Q: The target is a GntR family transcriptional regulator from Floricoccus, possibly just one domain of it: MEFTKNSPIYQQIMEYIKHDIVAGKLEKDEKIPSVRELAVELSVNPNTVQHALSELERENILKSKRGLGRFVTDDEGIIKNMKKEEVKDLVENFTKTIKSLGFDLEETTSLVEEYFKGE

The starting binder is a nanobody, numbered sequentially along its chain: EVQLVESGGGLVQTGDSLRLSCAASGSTFSPLEMAWFRQAPGKQRELVARVDRYLSTDYADFAKVRFTISRDTAKQTVYLQMSSLRPEDTAVYYCAVALFNKEYWGQGTQVTVSS

Backbone model:
């Protein structure tokens, strides 16, 4: 069982958290565990966790409440945009590949509908 | 603390099917990957199949035709459907999950296939 090691650890932590917000495992306005708790759970240096959480705050994905900790944003517009960003590279790469194989938009759309509905 | 609860093992006959399950609980986040490994007596533990949080799967060669891994993301439970079981499938089957940099392992469930 292995992770990809191509990006900085703090970015990997950010993507890990973003995915669970998009997927609904972490709900809007939900409290995030402390830096210390996350460092233990993820087996990562606390400074790296702090860096990741601070970056998520800068992106308005997390918000701080004085004396209460960090929380997932309750802004549904931010969450919707995160969902689009999560799949952006997948869609771009799929599009490049299928165009290289000679598919046009109509053929591609029909194929996607077939797999989405049945598969 | 993350806990793994395995079930579904047992004694069956050649040609039977079994479904193993493993529920992961106690984690803040979804596991990046959930997997099944097996270890027969006197042999090294080997991967059977794995599934990531995007539901992408990977199988060992011996498992590609007869075994199916699946994952319930709401329950954080991984399943291994084993079909057409053979005596050489006899082993302790271990559930494993990856939670970022940390791996968690179950205690294993015995699968015994008699001729």
């Amino acid at each position: 069982m292995e992770f990809t090691k191509n990006s900085p650890i703090y970015q990997q932590i950010m993507e890990y958290i973003k995915h669970d917000i998009v997927a609904g495992k972490l709900e809007k306005d939900e409290k995030i565990p402390s830096v210390r708790e996350l460092a233990v759970e993820l087996s990562v240096n606390p400074n790296t966790v702090q860096h990741a959480l601070s970056e998520l705050e800068r992106e308005n994905i997390l918000k701080s409440k004085r004396g209460l900790g960090r929380f997932v944003t309750d802004d549904e517009g931010i969450i919707k945009n995160m969902k689009k960003e999560e799949v952006k590279d997948l869609v771009e790469n799929f599009t490049k590949t299928i165009k290289s194989l000679g598919f046009d938009l109509e053929e591609t759309t029909s194929l996607v509908e077939e797999y989405f509905k049945g598969e | 603390e993350v806990q793994l609860v395995e079930s579904g093992g047992g004694l069956v006959q050649t040609g039977d099917s079994l479904r193993l399950s493993c529920a992961a609980s106690g984690s803040t986040f979804s596991p990046l990957e959930m997997a099944w490994f097996r270890q027969a007596p006197g042999k090294q533990r080997e991967l059977v199949a794995r599934v990531d949080r995007y539901l992408s799967t990977d199988y060992a060669d011996f498992a590609k035709v007869r075994f199916t891994i699946s994952r319930d993301t709401a329950k954080q439970t991984v399943y291994l459907q084993m079909s057409s079981l053979r005596p050489e499938d006899t082993a302790v089957y271990y559930c494993a999950v990856a939670l970022f940099n940390k791996e968690y392992w179950g205690q294993g469930t015995q699968v015994t296939v008699s001729s």

How does it sit?

A: Every structure and binding outcome here is computed, not measured. In CDR1, Phe29 nestles among target Tyr16, Ile17, Asp20, Leu26, Leu38 and Leu42, while Thr28 hydrogen-bonds to target Glu41, and Ser30 to target Tyr16 and Asp20. In CDR2, Arg53 and Tyr54 rest on target His19. In CDR3, Phe100 covers a largely hydrophobic patch, with Asn101 and Lys102 against target Ser43.

Q: With p.Ser30Thr, p.Ala98Arg and p.Asn101Thr, is the predicted binder stronger or weaker than the start?

A: Much weaker, with no reliable pose. Ser30 bonds to target Asp20, Ala98 touches target Met1, and Asn101 pairs backbones with target Leu42. Branched threonines or a long arginine might disturb these fits, but their effects cannot be separated.

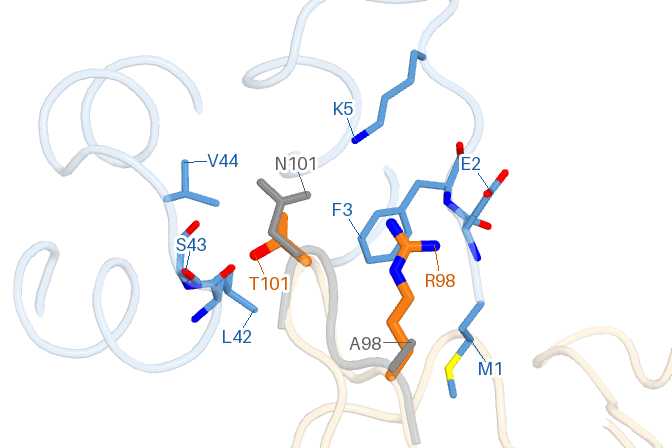
Changes p.Asn101Thr and p.Ala98Arg overlaid on the earlier pose near target Met1, Leu42 and Ser43, with old side chains gray, new ones orange and target residues blue. Here and below, any dashes link polar atoms that lie close in one sampled model; the text counts only contacts that most of the models share.

Q: Is the predicted effect of p.Ala98Ile, p.Glu103Arg and p.Tyr104Arg on affinity positive, negative or null?

A: Positive, making this the running best. None of the new CDR3 side chains touches the target steadily, and the binder's Ala98 and Glu33 contacts with target Met1 disappear. However, the backbone of binder Leu99 gains a hydrogen bond to target Tyr16, so the benefit may come indirectly from the loop resettling.

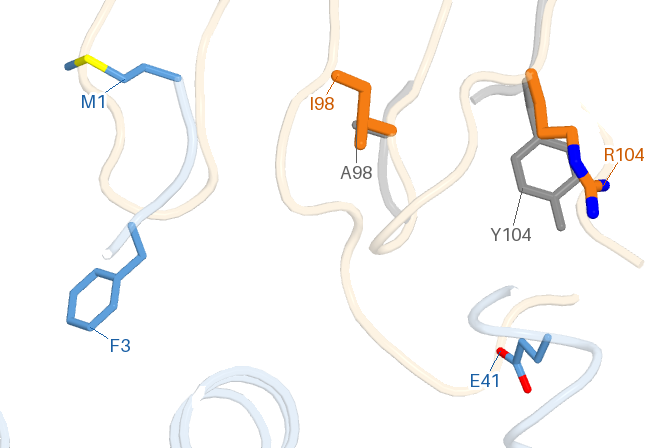
Changes p.Ala98Ile and p.Tyr104Arg with target Met1, Phe3 and Glu41.

Q: What's the predicted binding verdict on p.Phe29Ile, p.Arg53Ser and p.Tyr54Leu?

A: Strongly unfavorable, and the placement becomes uncertain. Isoleucine probably underfills the pocket Phe29 occupies. In CDR2, serine lacks arginine's reach toward target Tyr16, and leucine cannot make tyrosine's hydrogen bond to target Glu86.

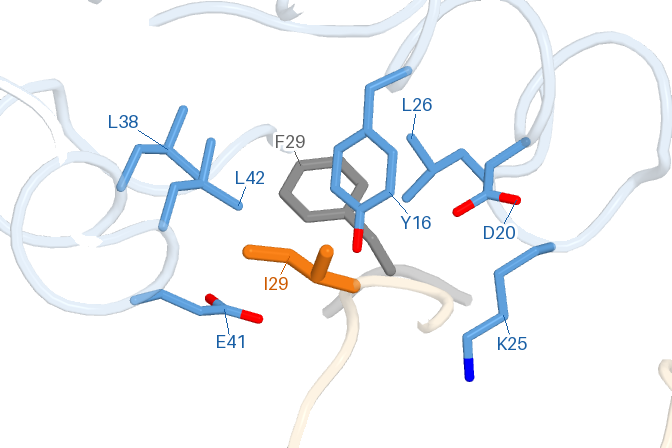
Change p.Phe29Ile overlaid on the earlier pose among target Tyr16, Leu26, Leu38 and Leu42.

Q: Do p.Ser30Phe and p.Tyr54His cost us anything in predicted binding?

A: Yes, a great deal, and no dependable pose emerges. Phenylalanine removes the hydroxyl that bonds to target Asp20, and histidine is shorter than the tyrosine reaching target Glu86. Whether either matters is unclear.

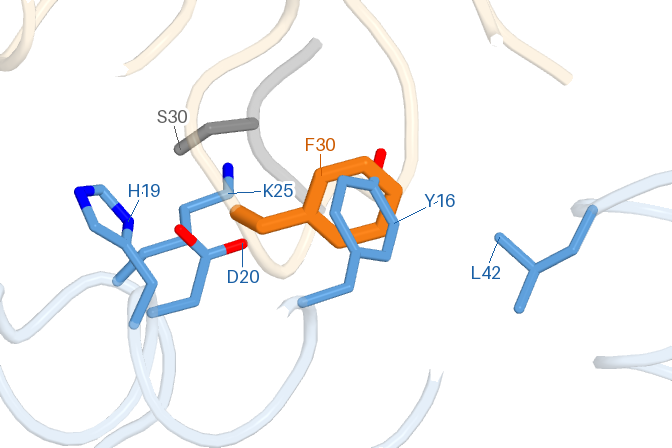
Change p.Ser30Phe overlaid on the earlier pose near target Tyr16, Asp20 and Lys25.

Q: Could p.Leu99Thr, p.Asn101Asp and p.Lys102Asn cost the binder some of its modelled grip?

A: Yes, the predicted grip loosens. Asn102 hydrogen-bonds to target Ser43, where lysine packs. But Thr99 loses the backbone bond to target Tyr16, and Asp101 gives up asparagine's hold on target Ser43, only brushing target Leu42. Added negative charge may also suit this acidic neighborhood poorly.

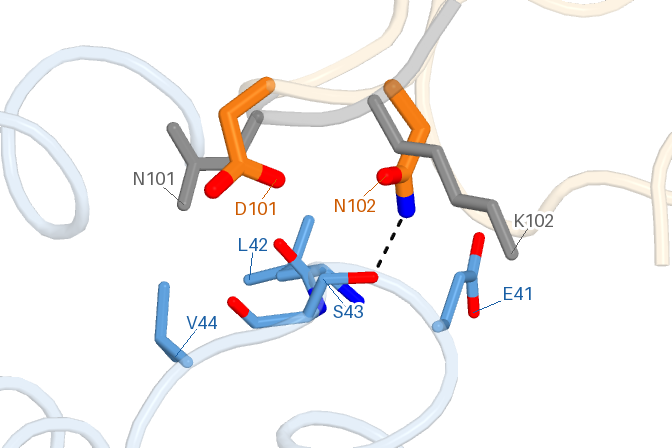
Changes p.Lys102Asn and p.Asn101Asp beside target Glu41, Leu42 and Ser43.

Q: Would a variant with p.Ser30Phe, p.Tyr54His and p.Arg104Tyr be expected to bind less well than the running best?

A: No, it is predicted to bind better and becomes the running best. Phe30 keeps serine's backbone bonds and lays its ring against target Asp20, Ala23 and Lys25. His54 moves to target Met1, and Tyr104 bonds to the backbone of target Glu41, where arginine has no steady contact. Binder Ser27 and Leu99 pick up target Lys25 and Glu41 respectively, while Arg53 and Leu99 release target Tyr16. Only Tyr104 distinguishes this from round four, so it makes the difference in this combination.

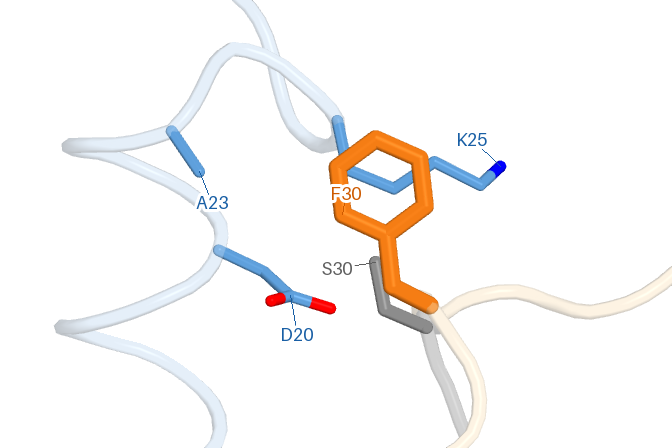
Change p.Ser30Phe with target Asp20, Ala23 and Lys25.

Q: Do p.Ser27Asn, p.Phe29Val and p.Arg53Val give a stronger or weaker predicted binder?

A: A far weaker one, without a trustworthy pose. Ser27 binds target Lys25 through its backbone, which asparagine could in principle preserve. The valines are likelier causes: one is small for Phe29's pocket, and the other cannot replace Arg53's hydrogen bonds to target Met1 and His19.

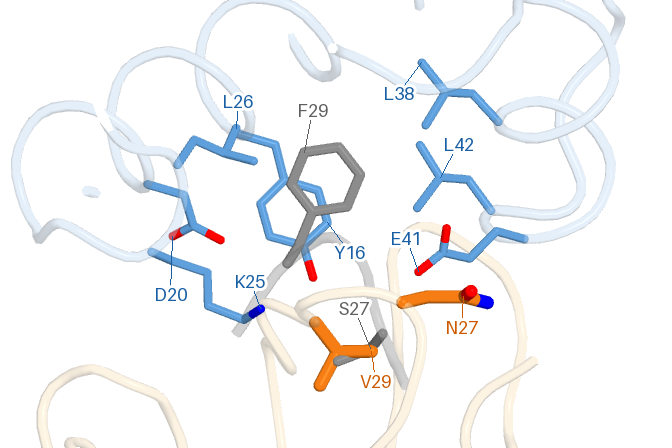
Changes p.Phe29Val and p.Ser27Asn overlaid on the earlier pose near target Tyr16, Lys25 and Leu38.

Q: How do p.Thr28Val and p.Phe30Glu affect predicted affinity?

A: Very negatively, leaving the binder's position unresolved. Valine matches threonine's shape but lacks the hydroxyl that bonds to target Glu41. Glutamate replaces a ring with negative charge beside target Asp20, plausibly causing repulsion.

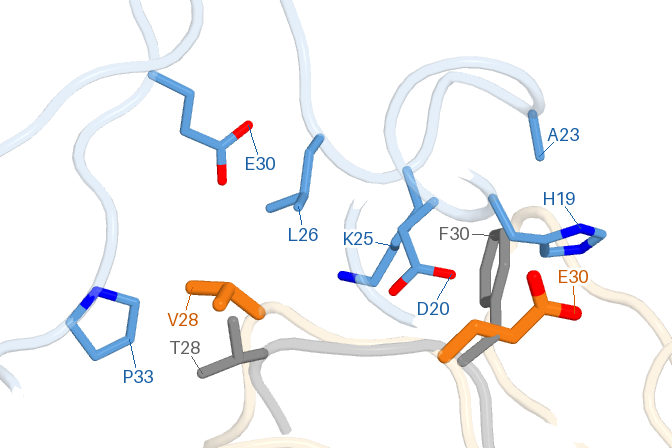
Changes p.Thr28Val and p.Phe30Glu near target Asp20, Lys25 and Pro33.

Q: What's the computed verdict on p.Arg53Val, p.Lys102Arg and p.Tyr104Lys?

A: Much weaker binding, with no convincing pose. Arginine preserves Lys102's charge beside target Ser43. The other changes remove the side chains that bond to target His19 and the backbone of target Glu41, which seems more damaging.

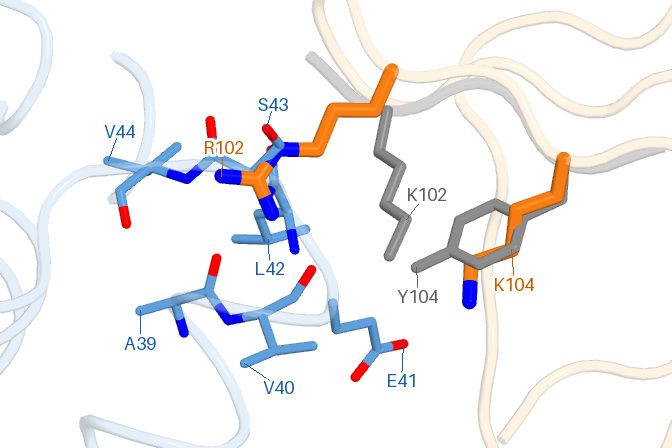
Changes p.Lys102Arg and p.Tyr104Lys overlaid on the earlier pose near target Val40, Glu41 and Ser43.

Q: Is there a predicted binding cost to p.Leu99Gly and p.Tyr104Phe?

A: Yes, a large one, and the pose is uncertain. Both original residues meet target Glu41. Glycine removes leucine's packing and may slacken CDR3, while phenylalanine lacks tyrosine's hydrogen-bonding hydroxyl. Either or both could be responsible.

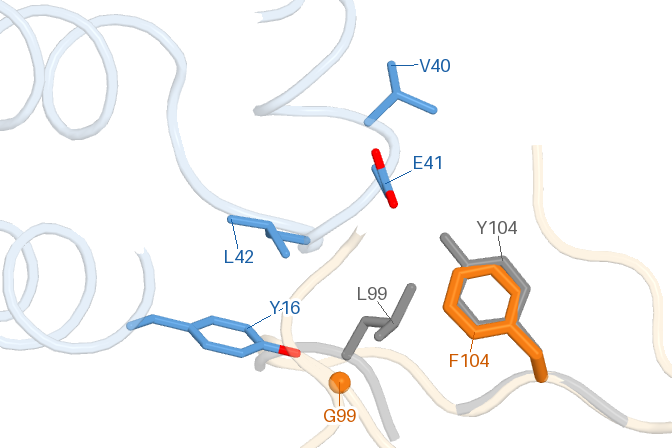
Changes p.Leu99Gly and p.Tyr104Phe overlaid on the earlier pose near target Tyr16 and Glu41.

Q: Could p.Phe30Thr, p.His54Tyr and p.Leu55Gly loosen the modelled grip?

A: Yes, the predicted grip weakens. Thr30 adds a hydrogen bond to target Asp20 but loses the ring's packing there and on target Ala23 and Lys25. Tyr54 keeps target Met1 and adds target His19, while binder position 55 has no steady contact either way. Lost packing is a plausible cause, though glycine could also unsettle CDR2.

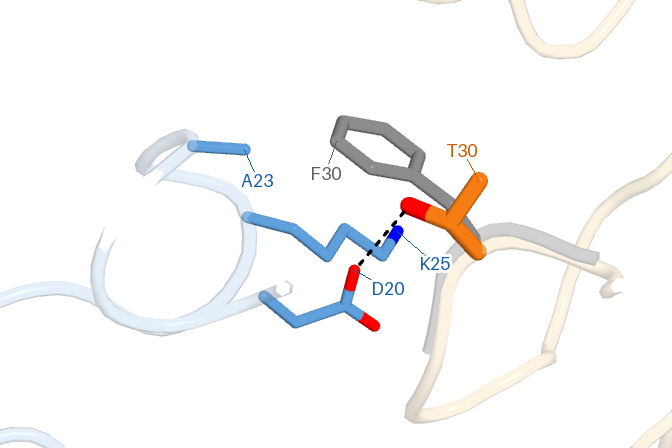
Change p.Phe30Thr with target Asp20, Ala23 and Lys25.

Q: Would p.Phe30Asp with p.Tyr104Arg be expected to bind less well than the running best?

A: Yes, far less well, with no reliable placement predicted. Aspartate trades ring packing for a like charge near target Asp20. Arginine removes the tyrosine bonded to target Glu41, recalling round four.

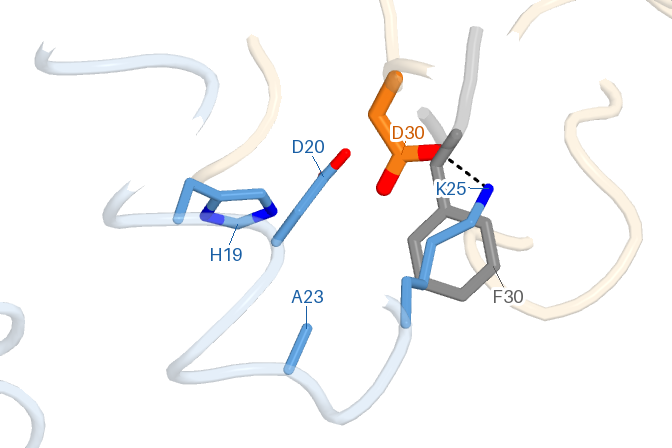
Change p.Phe30Asp near target His19, Asp20, Ala23 and Lys25.

Q: Which describes the prediction for p.Phe29Trp with p.Phe30Glu, stronger or weaker?

A: Much weaker, and no pose is credible. Tryptophan may be too bulky for the pocket lined by target Leu26, Leu38 and Leu42. However, glutamate again puts an acid near target Asp20, so tryptophan cannot be judged alone.

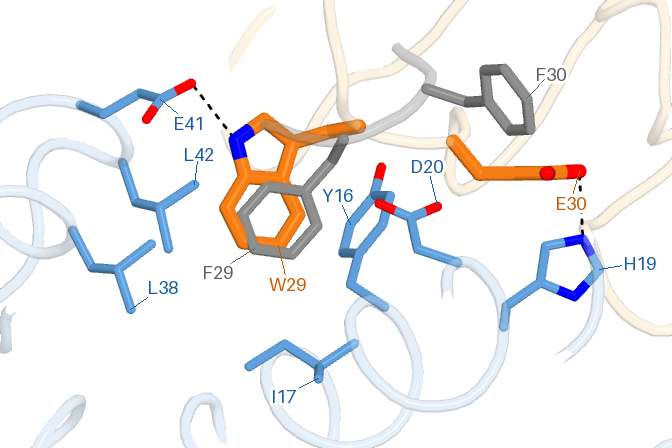
Changes p.Phe29Trp and p.Phe30Glu near target Tyr16, Asp20, Leu38 and Leu42.

Q: What is the predicted effect on affinity of p.Phe30Ser, p.Arg53Leu and p.Asn101Thr?

A: Strongly negative. Ser30 exchanges ring packing for a hydrogen bond to target Asp20. Leu53 still leans on target His19 but loses arginine's hydrogen bonds. Thr101 bonds to the backbone of target Leu42 but lets go of target Ser43, and binder Ser27 releases target Lys25. These losses probably add up across the loops.

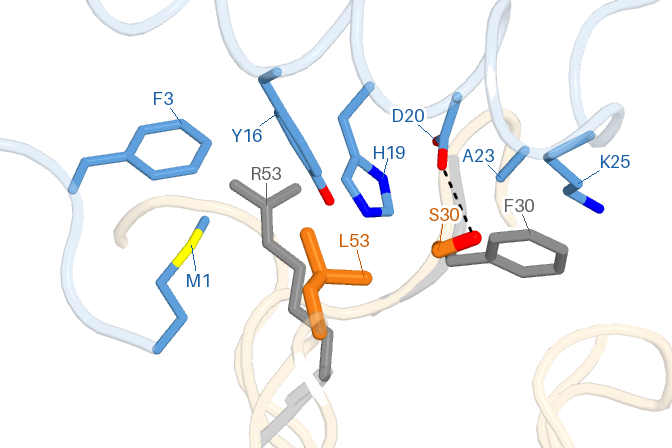
Changes p.Phe30Ser and p.Arg53Leu with target Met1, His19, Asp20 and Lys25.

Q: What's the modelled verdict on p.Phe30Tyr and p.Ile98Arg?

A: Favorable: stronger predicted binding, and a new running best. Tyr30 keeps phenylalanine's contacts, and Arg98, like isoleucine, only grazes target Tyr16. The gain appears at binder Lys102, which now bonds to the backbone of target Val40 and rests on target Glu41. The contacts do not show which change brings this about.

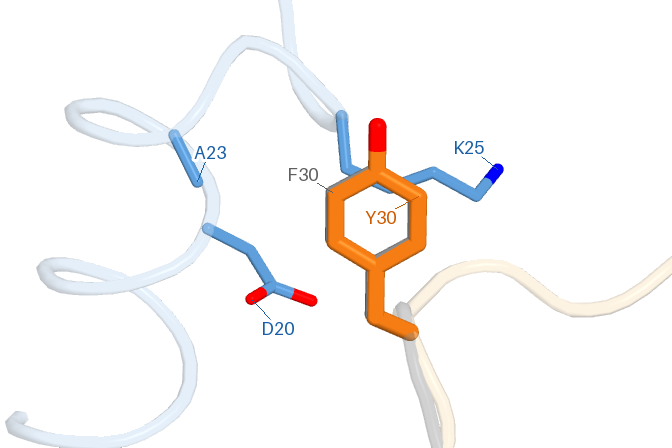
Change p.Phe30Tyr with target Asp20, Ala23 and Lys25.

Q: Do p.Thr28Ser, p.Tyr30Asp and p.Leu99Trp cost any predicted binding?

A: Yes, a lot, with no dependable pose. Serine keeps a hydroxyl but loses the methyl that may help threonine pack on target Pro33. Aspartate replaces the ring beside target Asp20, and tryptophan could crowd target Glu41 where leucine fits.

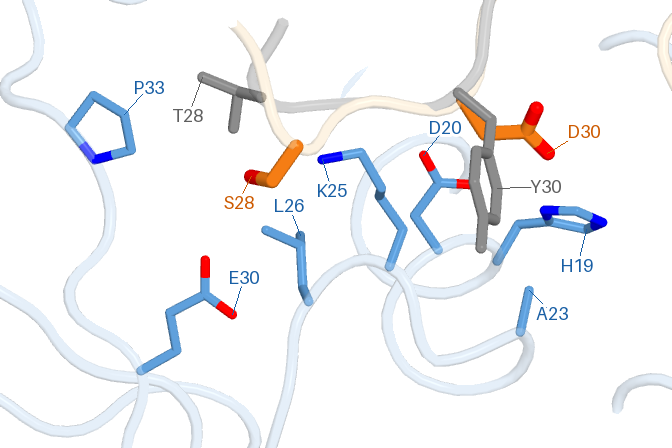
Changes p.Thr28Ser and p.Tyr30Asp overlaid on the earlier pose near target Asp20, Lys25 and Pro33.

Q: Which design comes out best overall?

A: The one from round fifteen: EVQLVESGGGLVQTGDSLRLSCAASGSTFYPLEMAWFRQAPGKQRELVARVDRHLSTDYADFAKVRFTISRDTAKQTVYLQMSSLRPEDTAVYYCAVRLFNKRYWGQGTQVTVSS

It differs from the start by p.Ser30Tyr, p.Tyr54His, p.Ala98Arg and p.Glu103Arg, and is predicted to bind far better, with a confidently modelled interface.

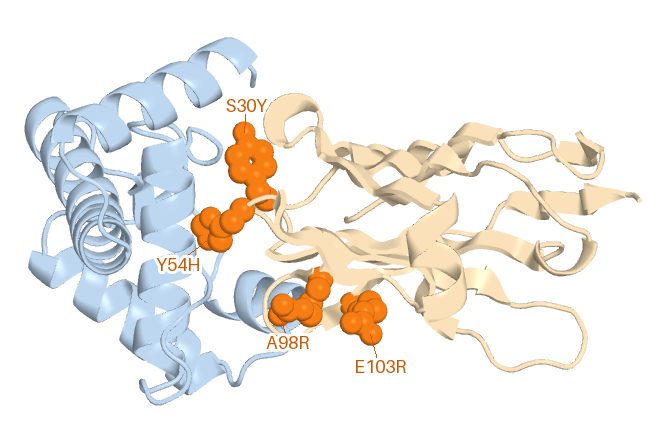
The final complex, with the target pale blue, the binder pale orange and side chains differing from the start as orange spheres.

Q: What does this target want from a binder?

A: The predictions favor aromatic anchors flanking target Tyr16: Phe29 in its hydrophobic pocket, and Phe100, which is never varied, against target Phe3, Ile9, Ile13, Leu42 and Val44. They also favor tyrosine or phenylalanine at binder position 30, covering target Asp20, Ala23 and Lys25, provided Tyr104 is present.

Around these, the favored binder uses Thr28's hydroxyl, Leu99's packing and Tyr104's hydroxyl at target Glu41. Asn101 and Lys102 hydrogen-bond to the target backbone between Val40 and Ser43, and the long, polar Arg53 engages target His19.

The predictions discourage acids at binder position 30, resizing Phe29, shortening Arg53 and stripping the side chains that meet target Glu41. These lessons rest on combined changes, and context matters: Arg98, Phe30 and His54 each appear in both a predicted gain and a large predicted loss.